User: The target is a fibronectin-binding protein from Hyphomicrobiales.

Target sequence: MKTPVAATLAVMMTCGLAIADPTGTYDVEGMNPDNGRTYHGTVTVRRTGQTYSVVWDIAGSRYIGTGLGATIAGGQYTVGPASADNTTLSIGYVSGRTFGQAFYIQQPDGSWSGIWTYGGSKLVSTEEWYPR

Starting binder: NDKEKEIKQIKQFIQIFKKMRKIVKEQKEKYKELVKNPDGLSEEELEEAKQLVKSSQVSIDSNSFMIDLLKEELKEAES

Here is the predicted structure of the unmutated complex.
Amino acid sequence: MKTPVAATLAVMMTCGLAIADPTGTYDVEGMNPDNGRTYHGTVTVRRTGQTYSVVWDIAGSRYIGTGLGATIAGGQYTVGPASADNTTLSIGYVSGRTFGQAFYIQQPDGSWSGIWTYGGSKLVSTEEWYPR
Amino acid sequence: NDKEKEIKQIKQFIQIFKKMRKIVKEQKEKYKELVKNPDGLSEEELEEAKQLVKSSQVSIDSNSFMIDLLKEELKEAES
């Protein structure tokens, strides 16, 4: 059974309604795709010009990413410089030799739901961000 | 017409990721210039700028990867 990428993206992007600015610090809960175990940590999102700096602290490891935001409103997806009304984040990240990509969509309650993968993996896992 | 809607949607997402990639490329160049000319930066700020050059490149590559996947889906949808 194969899930088309475009269909997955479309479902994720039709749910956006901006509740709060993406910037801030969140509690993180995610799933390790290699062993199925949950992990916890924090993530801090800060605006850095046209993009965002996204820094995770998970199990003593620090990950740093560059994120680009977009806004879903009225069924329209608008891409541009970082903005307080952004409802999605597309992120490339690194930590030492580890690198990967992630994509998050803001939920009605102000939390963020995302998917991520890392270099060399064909697995995709999930991660949730909860406002503090 | 479900297929036509799918094709249109795939094309729209390809354009979205191309635009994102362009914006990140522009921002990466600003980080590179900051690394070359770090006047006024603390050691921590300079190290962060260096890491942001790397993470920006990962973000660019991520957008390229998504574009490639969507182009494969487009080929399948059009066949």

All structures and binding effects discussed here are computed predictions, not laboratory measurements.

The first round is L34Q/S59A. Binder L34 has no stable target contact, while S59 grazes target T66, S90 and G92. What happens?

Reply: The pair gives a predicted gain and becomes the running best. Q34 still has no steady partner, A59 grazes target T66 and G92, and binder E48 now rests against target I64. Alanine may help by favoring the helix while staying small, though neither edit can be credited alone.

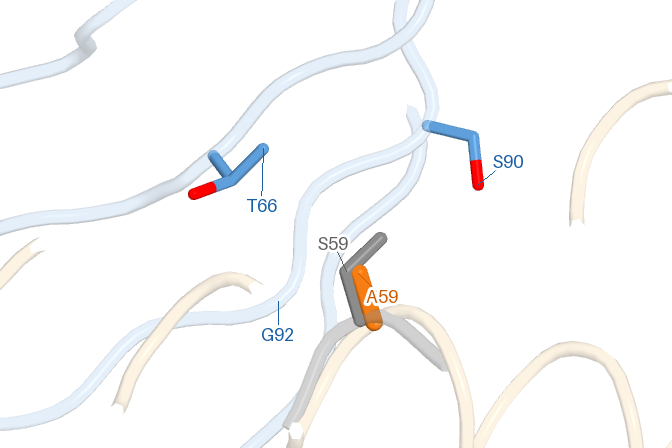
S59A beside target T66, S90 and G92, with the old side chain gray, the new one orange and target residues blue. Dashes in these pictures mark polar contacts in a single prediction; a bond that most other predictions lack is treated as absent in the text.

User: What about I23M/L69Q? I23 sits against target Q50, L68 and G80, and L69 against target V5.

Reply: The predicted loss is large. The binder cannot be placed reliably, so its new contacts are unknown. Flexible methionine may fit less snugly than branched isoleucine, and polar glutamine is probably a poor partner for valine.

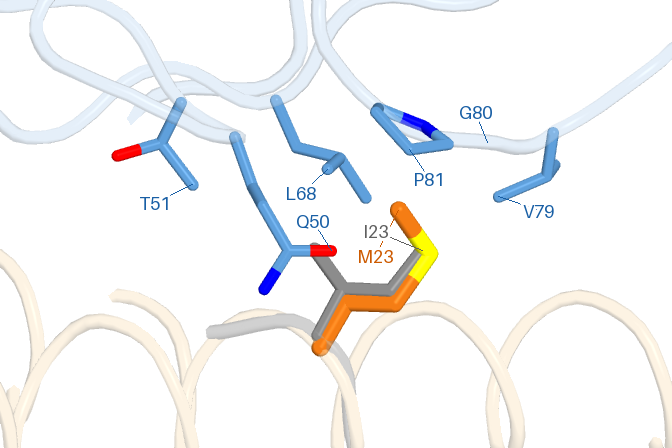
I23M overlaid on the earlier pose, near target Q50, L68 and G80.

User: Next is Q27L/S56Y. Q27 hydrogen-bonds to the backbone of target T48 and Q50 and touches T51; S56 hydrogen-bonds to target T66 through both backbone and side chain.

Reply: This brings a large predicted loss, with no dependable binding arrangement. Leucine cannot make glutamine's side-chain hydrogen bonds, and tyrosine may be too bulky so close to the target strand.

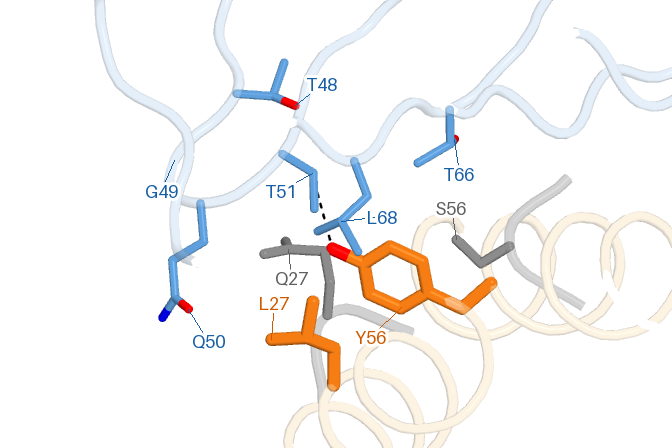
Q27L/S56Y with target T48, Q50, T51 and T66.

User: How does I16L/M20F fare? I16 contacts target Y77 and V79, and M20 contacts target L68 and V79.

Reply: It suffers a large predicted loss, and its placement is uncertain. Both edits stay hydrophobic, so shape may be the issue, for example a rigid ring where methionine could bend.

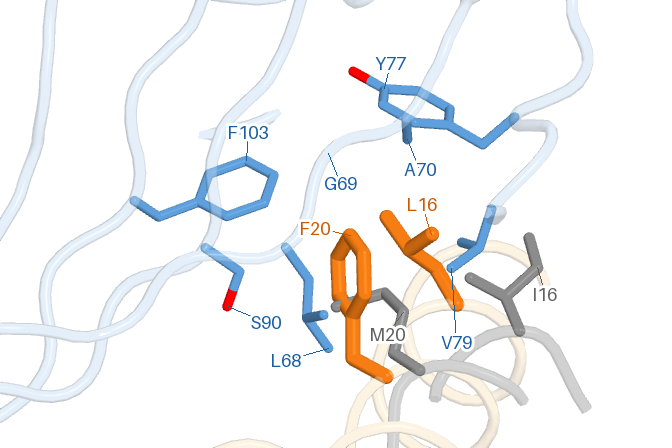
I16L/M20F near target L68, Y77 and V79.

User: And Q27P/A59E? Q27 bonds to the target loop at T48 and Q50, while A59 lightly touches target T66 and G92.

Reply: A large loss is predicted, leaving no trustworthy pose. Proline would remove those bonds and could disrupt the first helix, while glutamate may force a charge into a tight space.

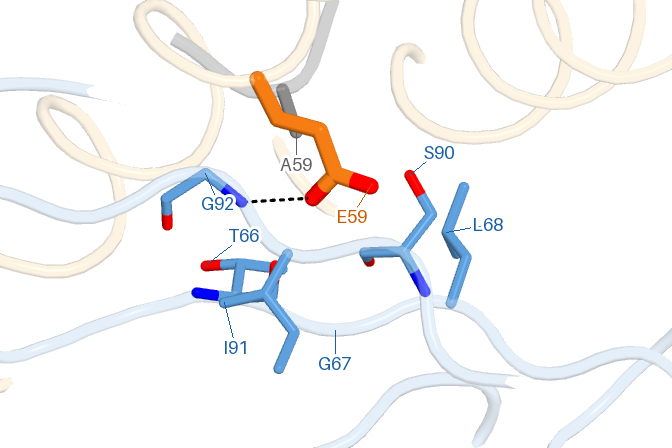
A59E among target T66, S90 and G92.

User: Consider I23Q/L52V. I23 meets target Q50, L68 and G80, and L52 lies on target S53 and I64.

Reply: The result is a large predicted loss, without a reliable complex to inspect. Glutamine may be too polar beside target L68, and the shorter valine may not reach target I64.

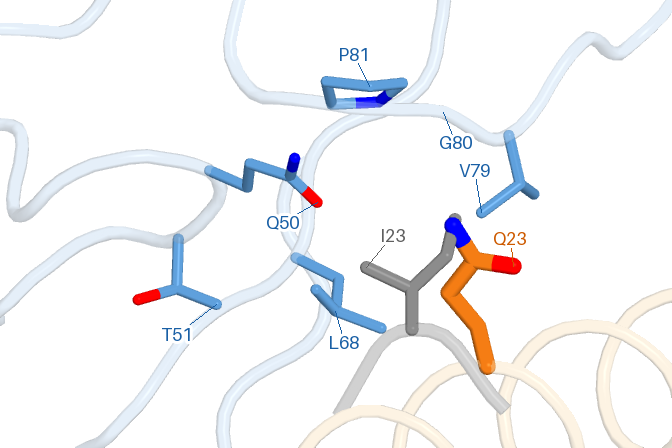
I23Q beside target Q50, L68 and G80.

User: What does M20I/E26H do? M20 rests on target L68 and V79, and E26 hydrogen-bonds to target Q50.

Reply: It produces a large predicted loss, and the contacts are unresolved. Both replacements of M20 accompany losses, suggesting that its slender, unbranched chain matters, but each comes with a second edit.

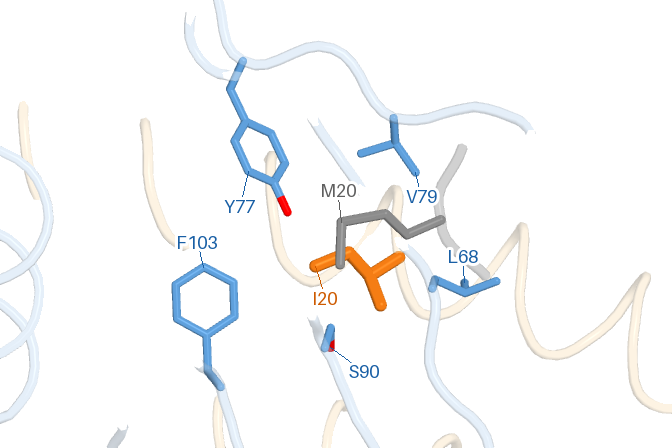
M20I near target L68, Y77 and V79.

User: Q12L comes alone, at a position with no steady target contact. Does it matter?

Reply: Yes, it gives a predicted loss, and the binder's placement becomes doubtful. The contacts do not explain why.

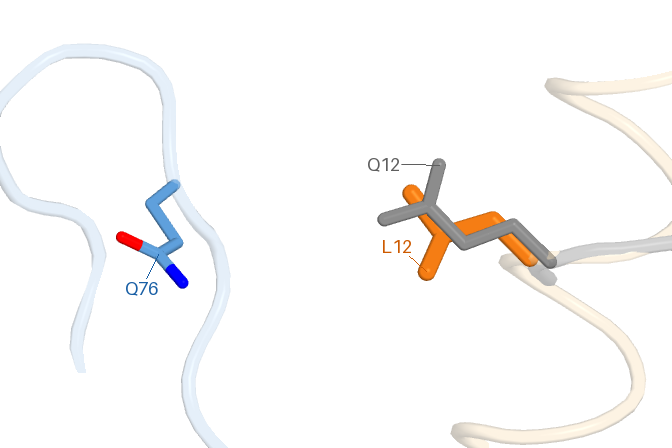
Q12L with target Q76.

User: Now E29A/S62Y. E29 has no lasting target partner, while S62 touches and hydrogen-bonds to target Q101.

Reply: A predicted gain makes this the running best. A29 has no steady contact either, and Y62 lies against target Q101 without the hydrogen bond. The ring's broad surface may outweigh that bond, although alanine could also help by stabilizing the helix.

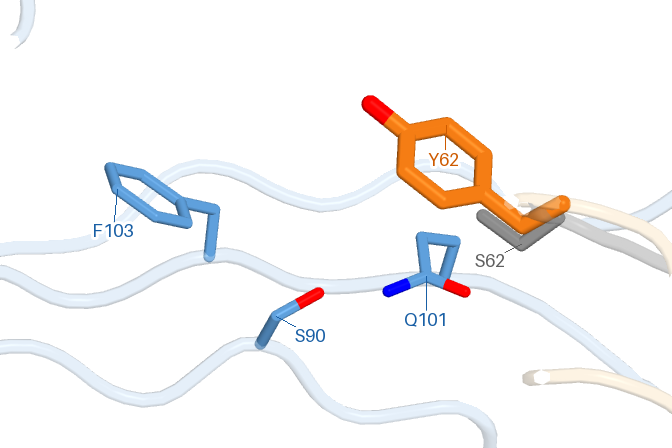
S62Y near target S90, Q101 and F103.

User: What if Y62Q then replaces that ring lying against target Q101?

Reply: That is a predicted loss, so tyrosine stays. Q62 still touches target Q101 and hydrogen-bonds to both it and the G100 backbone. This single edit suggests that aromatic packing is worth more here than added hydrogen bonds, perhaps because polar groups must give up water to form them.

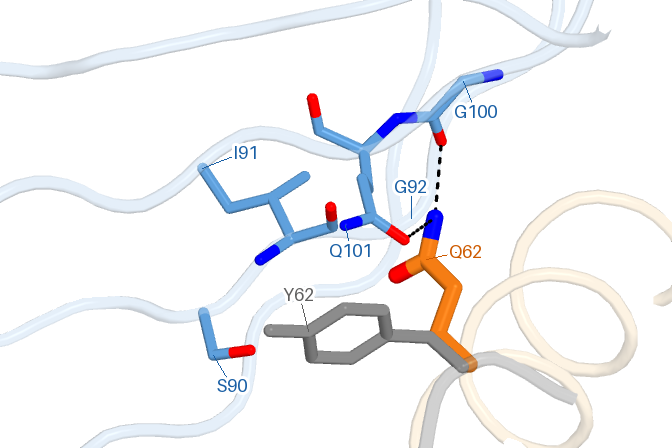
Y62Q beside target G100 and Q101.

User: The next round is E26D/D61N. E26 hydrogen-bonds to target Q50, and D61 makes no consistent contact.

Reply: Both edits join the running best on a predicted gain. D26 only brushes target Q50, and N61 has no steady partner, so the contacts offer no explanation. Removing a negative charge at binder position 61 might contribute.

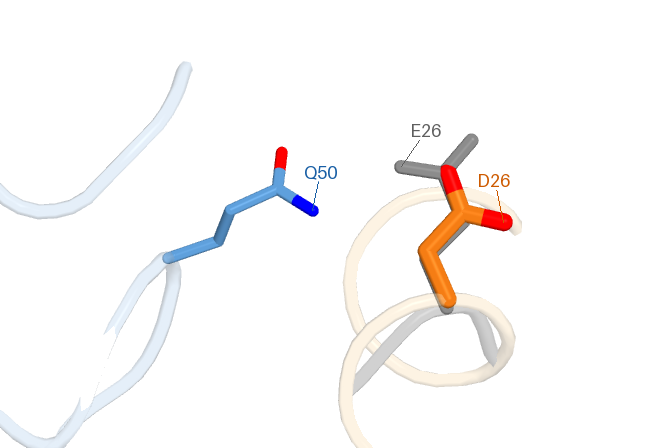
E26D next to target Q50.

User: How about L52I/V58P? L52 contacts target S53 and I64, and V58 sits on target G92 and F99.

Reply: The predictions show a large loss and no settled pose. Proline probably distorts the second helix where it crosses the target's strands, though isoleucine's different branching may also cost something.

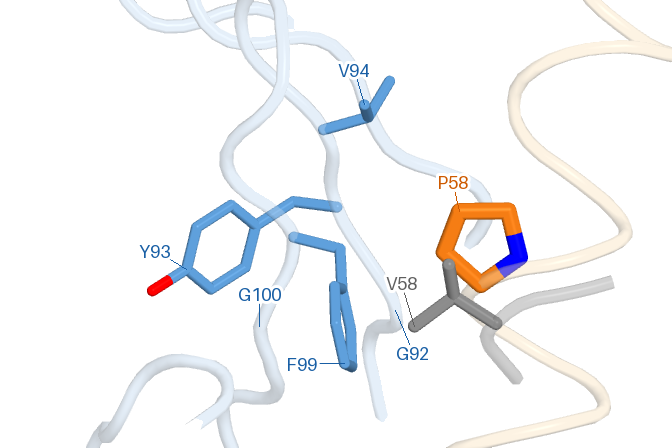
V58P near target G92, V94 and F99.

User: Take S55V/E73F. S55 lies against target G65 and hydrogen-bonds to T66. E73 touches target P4 and V5 and bonds to the backbone of V5 and A6.

Reply: Here there is a large predicted loss, with the binding geometry uncertain. Neither new side chain can hydrogen-bond. Valine may also crowd the strand, and phenylalanine cannot replace a glutamate that plausibly caps the start of the target helix.

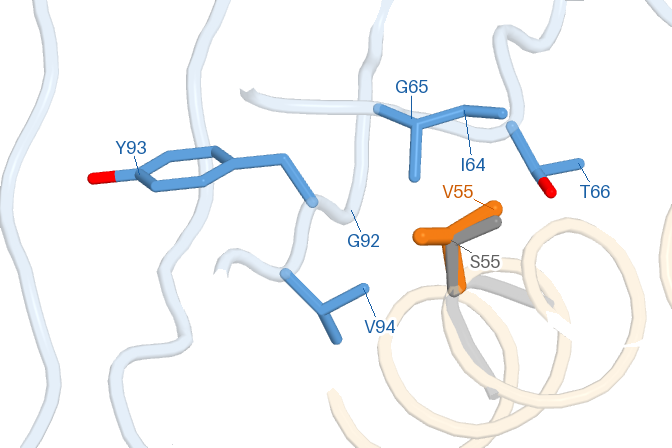
S55V overlaid on the earlier pose, beside target G65, T66 and V94.

User: What follows from I16L/I23S? I16 now touches target Y77, and I23 meets target Q50, L68 and G80.

Reply: A large predicted loss follows, and no placement is convincing. Small, polar serine would probably leave a gap beside target L68. However, I16L also appears in an earlier loss and may share the blame.

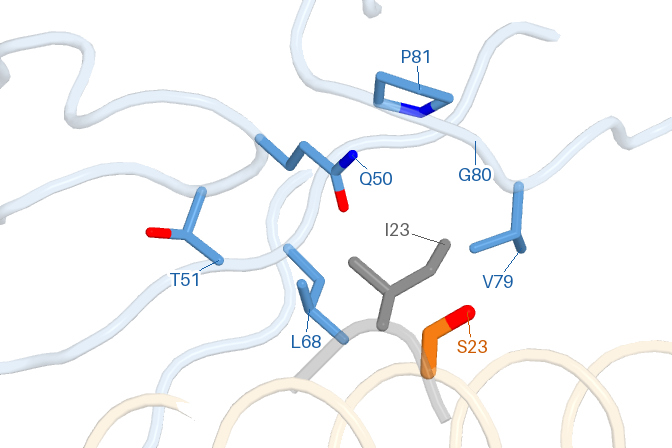
I23S among target Q50, L68, V79 and G80.

User: And N63Q by itself? N63 has no stable contact with the target.

Reply: It earns a predicted gain and is carried forward. Q63 just reaches target L68, while binder I23 adds a contact with target V79 and binder M66 with target L9. The longer side chain may subtly improve how the whole binder sits.

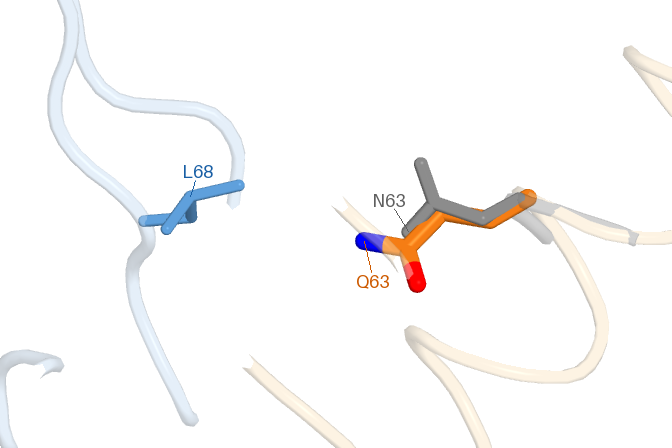
N63Q next to target L68.

User: Next comes I23N/L52S. I23 nestles against target Q50, L68, V79 and G80. L52 contacts target S53 and I64, and its backbone bonds to target T66.

Reply: The pair causes a large predicted loss, with no reliable contacts to read. Both edits trade hydrophobic bulk for smaller polar groups, which likely weakens packing on both helices.

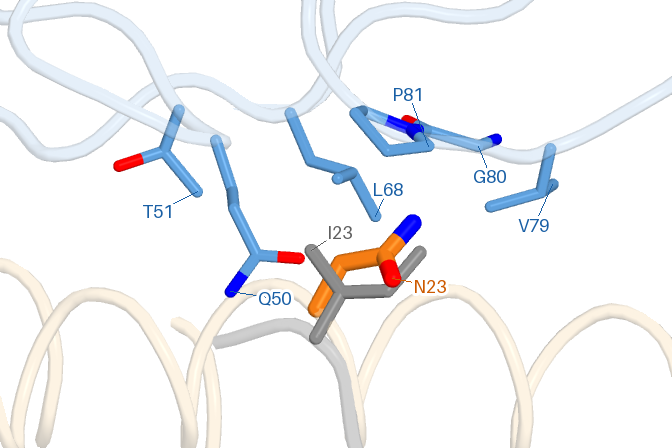
I23N overlaid on the earlier pose, near target Q50, L68, V79 and G80.

User: What about F17Y/E73R? F17 rests on target L9, while E73 touches target P4 and V5 and bonds to the V5 and A6 backbone.

Reply: This is a predicted loss. Neither new residue keeps a steady contact; binder Q9 and I10 also lose target A6, and binder F13 loses target L9. Arginine may be mismatched with the partially positive start of the target helix, and tyrosine's hydroxyl may not suit the hydrophobic contact.

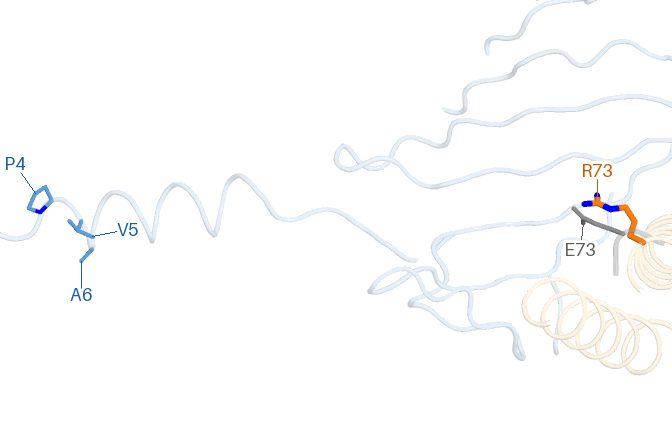
E73R beside target P4, V5 and A6.

User: How does Q9E/Q51F do? Binder Q9 touches target A6, and Q51 lies against target I64.

Reply: It shows a large predicted loss and cannot be positioned with confidence. The ring may be too bulky beside target I64, or the new charge may be unfavorable near target A6.

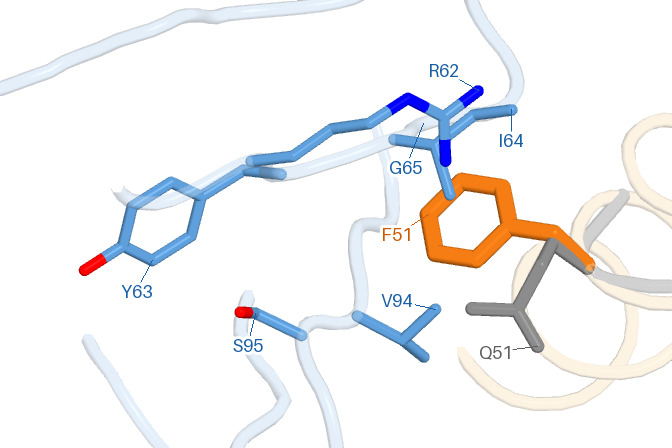
Q51F overlaid on the earlier pose, near target R62, I64 and V94.

User: And I10F/K19M? I10 contacts target A6, while K19 lies along target V79 and hydrogen-bonds to its backbone.

Reply: The loss predicted is large, and the pose is unresolved. Methionine cannot supply lysine's side-chain hydrogen bond, and phenylalanine may crowd the target helix.

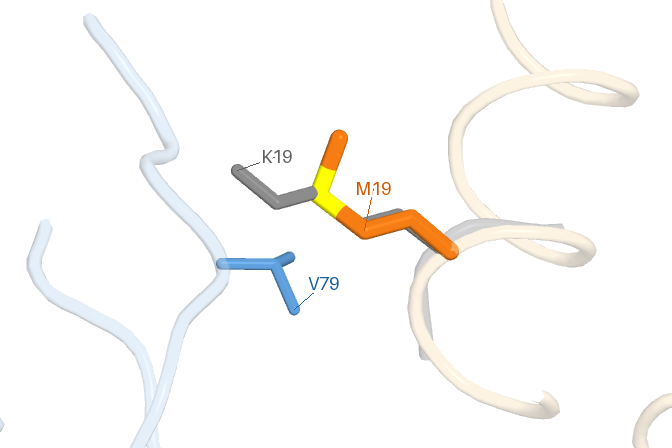
K19M next to target V79.

User: Which design is best overall, and what does this target want from a binder?

Reply: The best carries E26D/E29A/L34Q/S59A/D61N/S62Y/N63Q, a large predicted gain over the start, with a confidently modelled interface.

Final binder: NDKEKEIKQIKQFIQIFKKMRKIVKDQKAKYKEQVKNPDGLSEEELEEAKQLVKSSQVAINYQSFMIDLLKEELKEAES

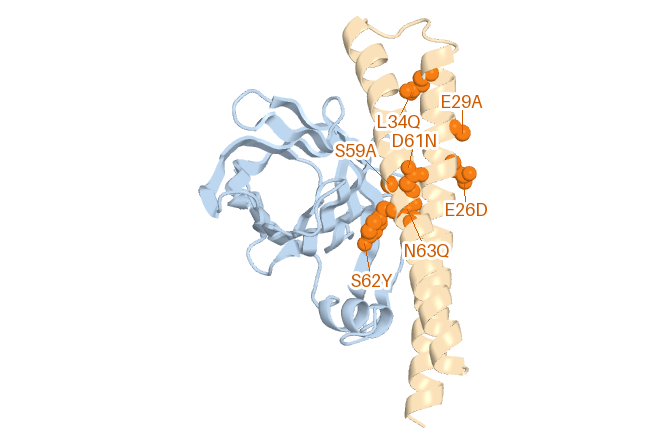
The final complex, with the target pale blue, the binder pale orange and side chains that differ from the start as orange spheres.

On the binder's first helix, the predictions favor hydrophobic I16, M20, I23 and V24 over the target patch of L68, Y77 and V79. Binder K19, Q27 and Y31 supply hydrogen bonds to the neighboring target loops.

On the second helix, they favor small hydroxyl-bearing S55 and S56 at target T66, a small residue at 59, L52 against target I64, and V58 against target G92 and F99. Binder E48 pairs with target R46. Single edits support tyrosine over glutamine at 62, facing target Q101, and glutamine over asparagine at 63.

At the target helix, they favor hydrophobic binder I10, F13, F17, M66, L69 and L70 around target V5, A6 and L9, with acidic binder E73 bonding to the backbone where that helix begins.

They disfavor prolines within the helices, polar or reshaped side chains at the hydrophobic contacts, bulk beside target T66, and charge reversal at binder position 73. These warnings rest on paired edits, so each position's share remains uncertain.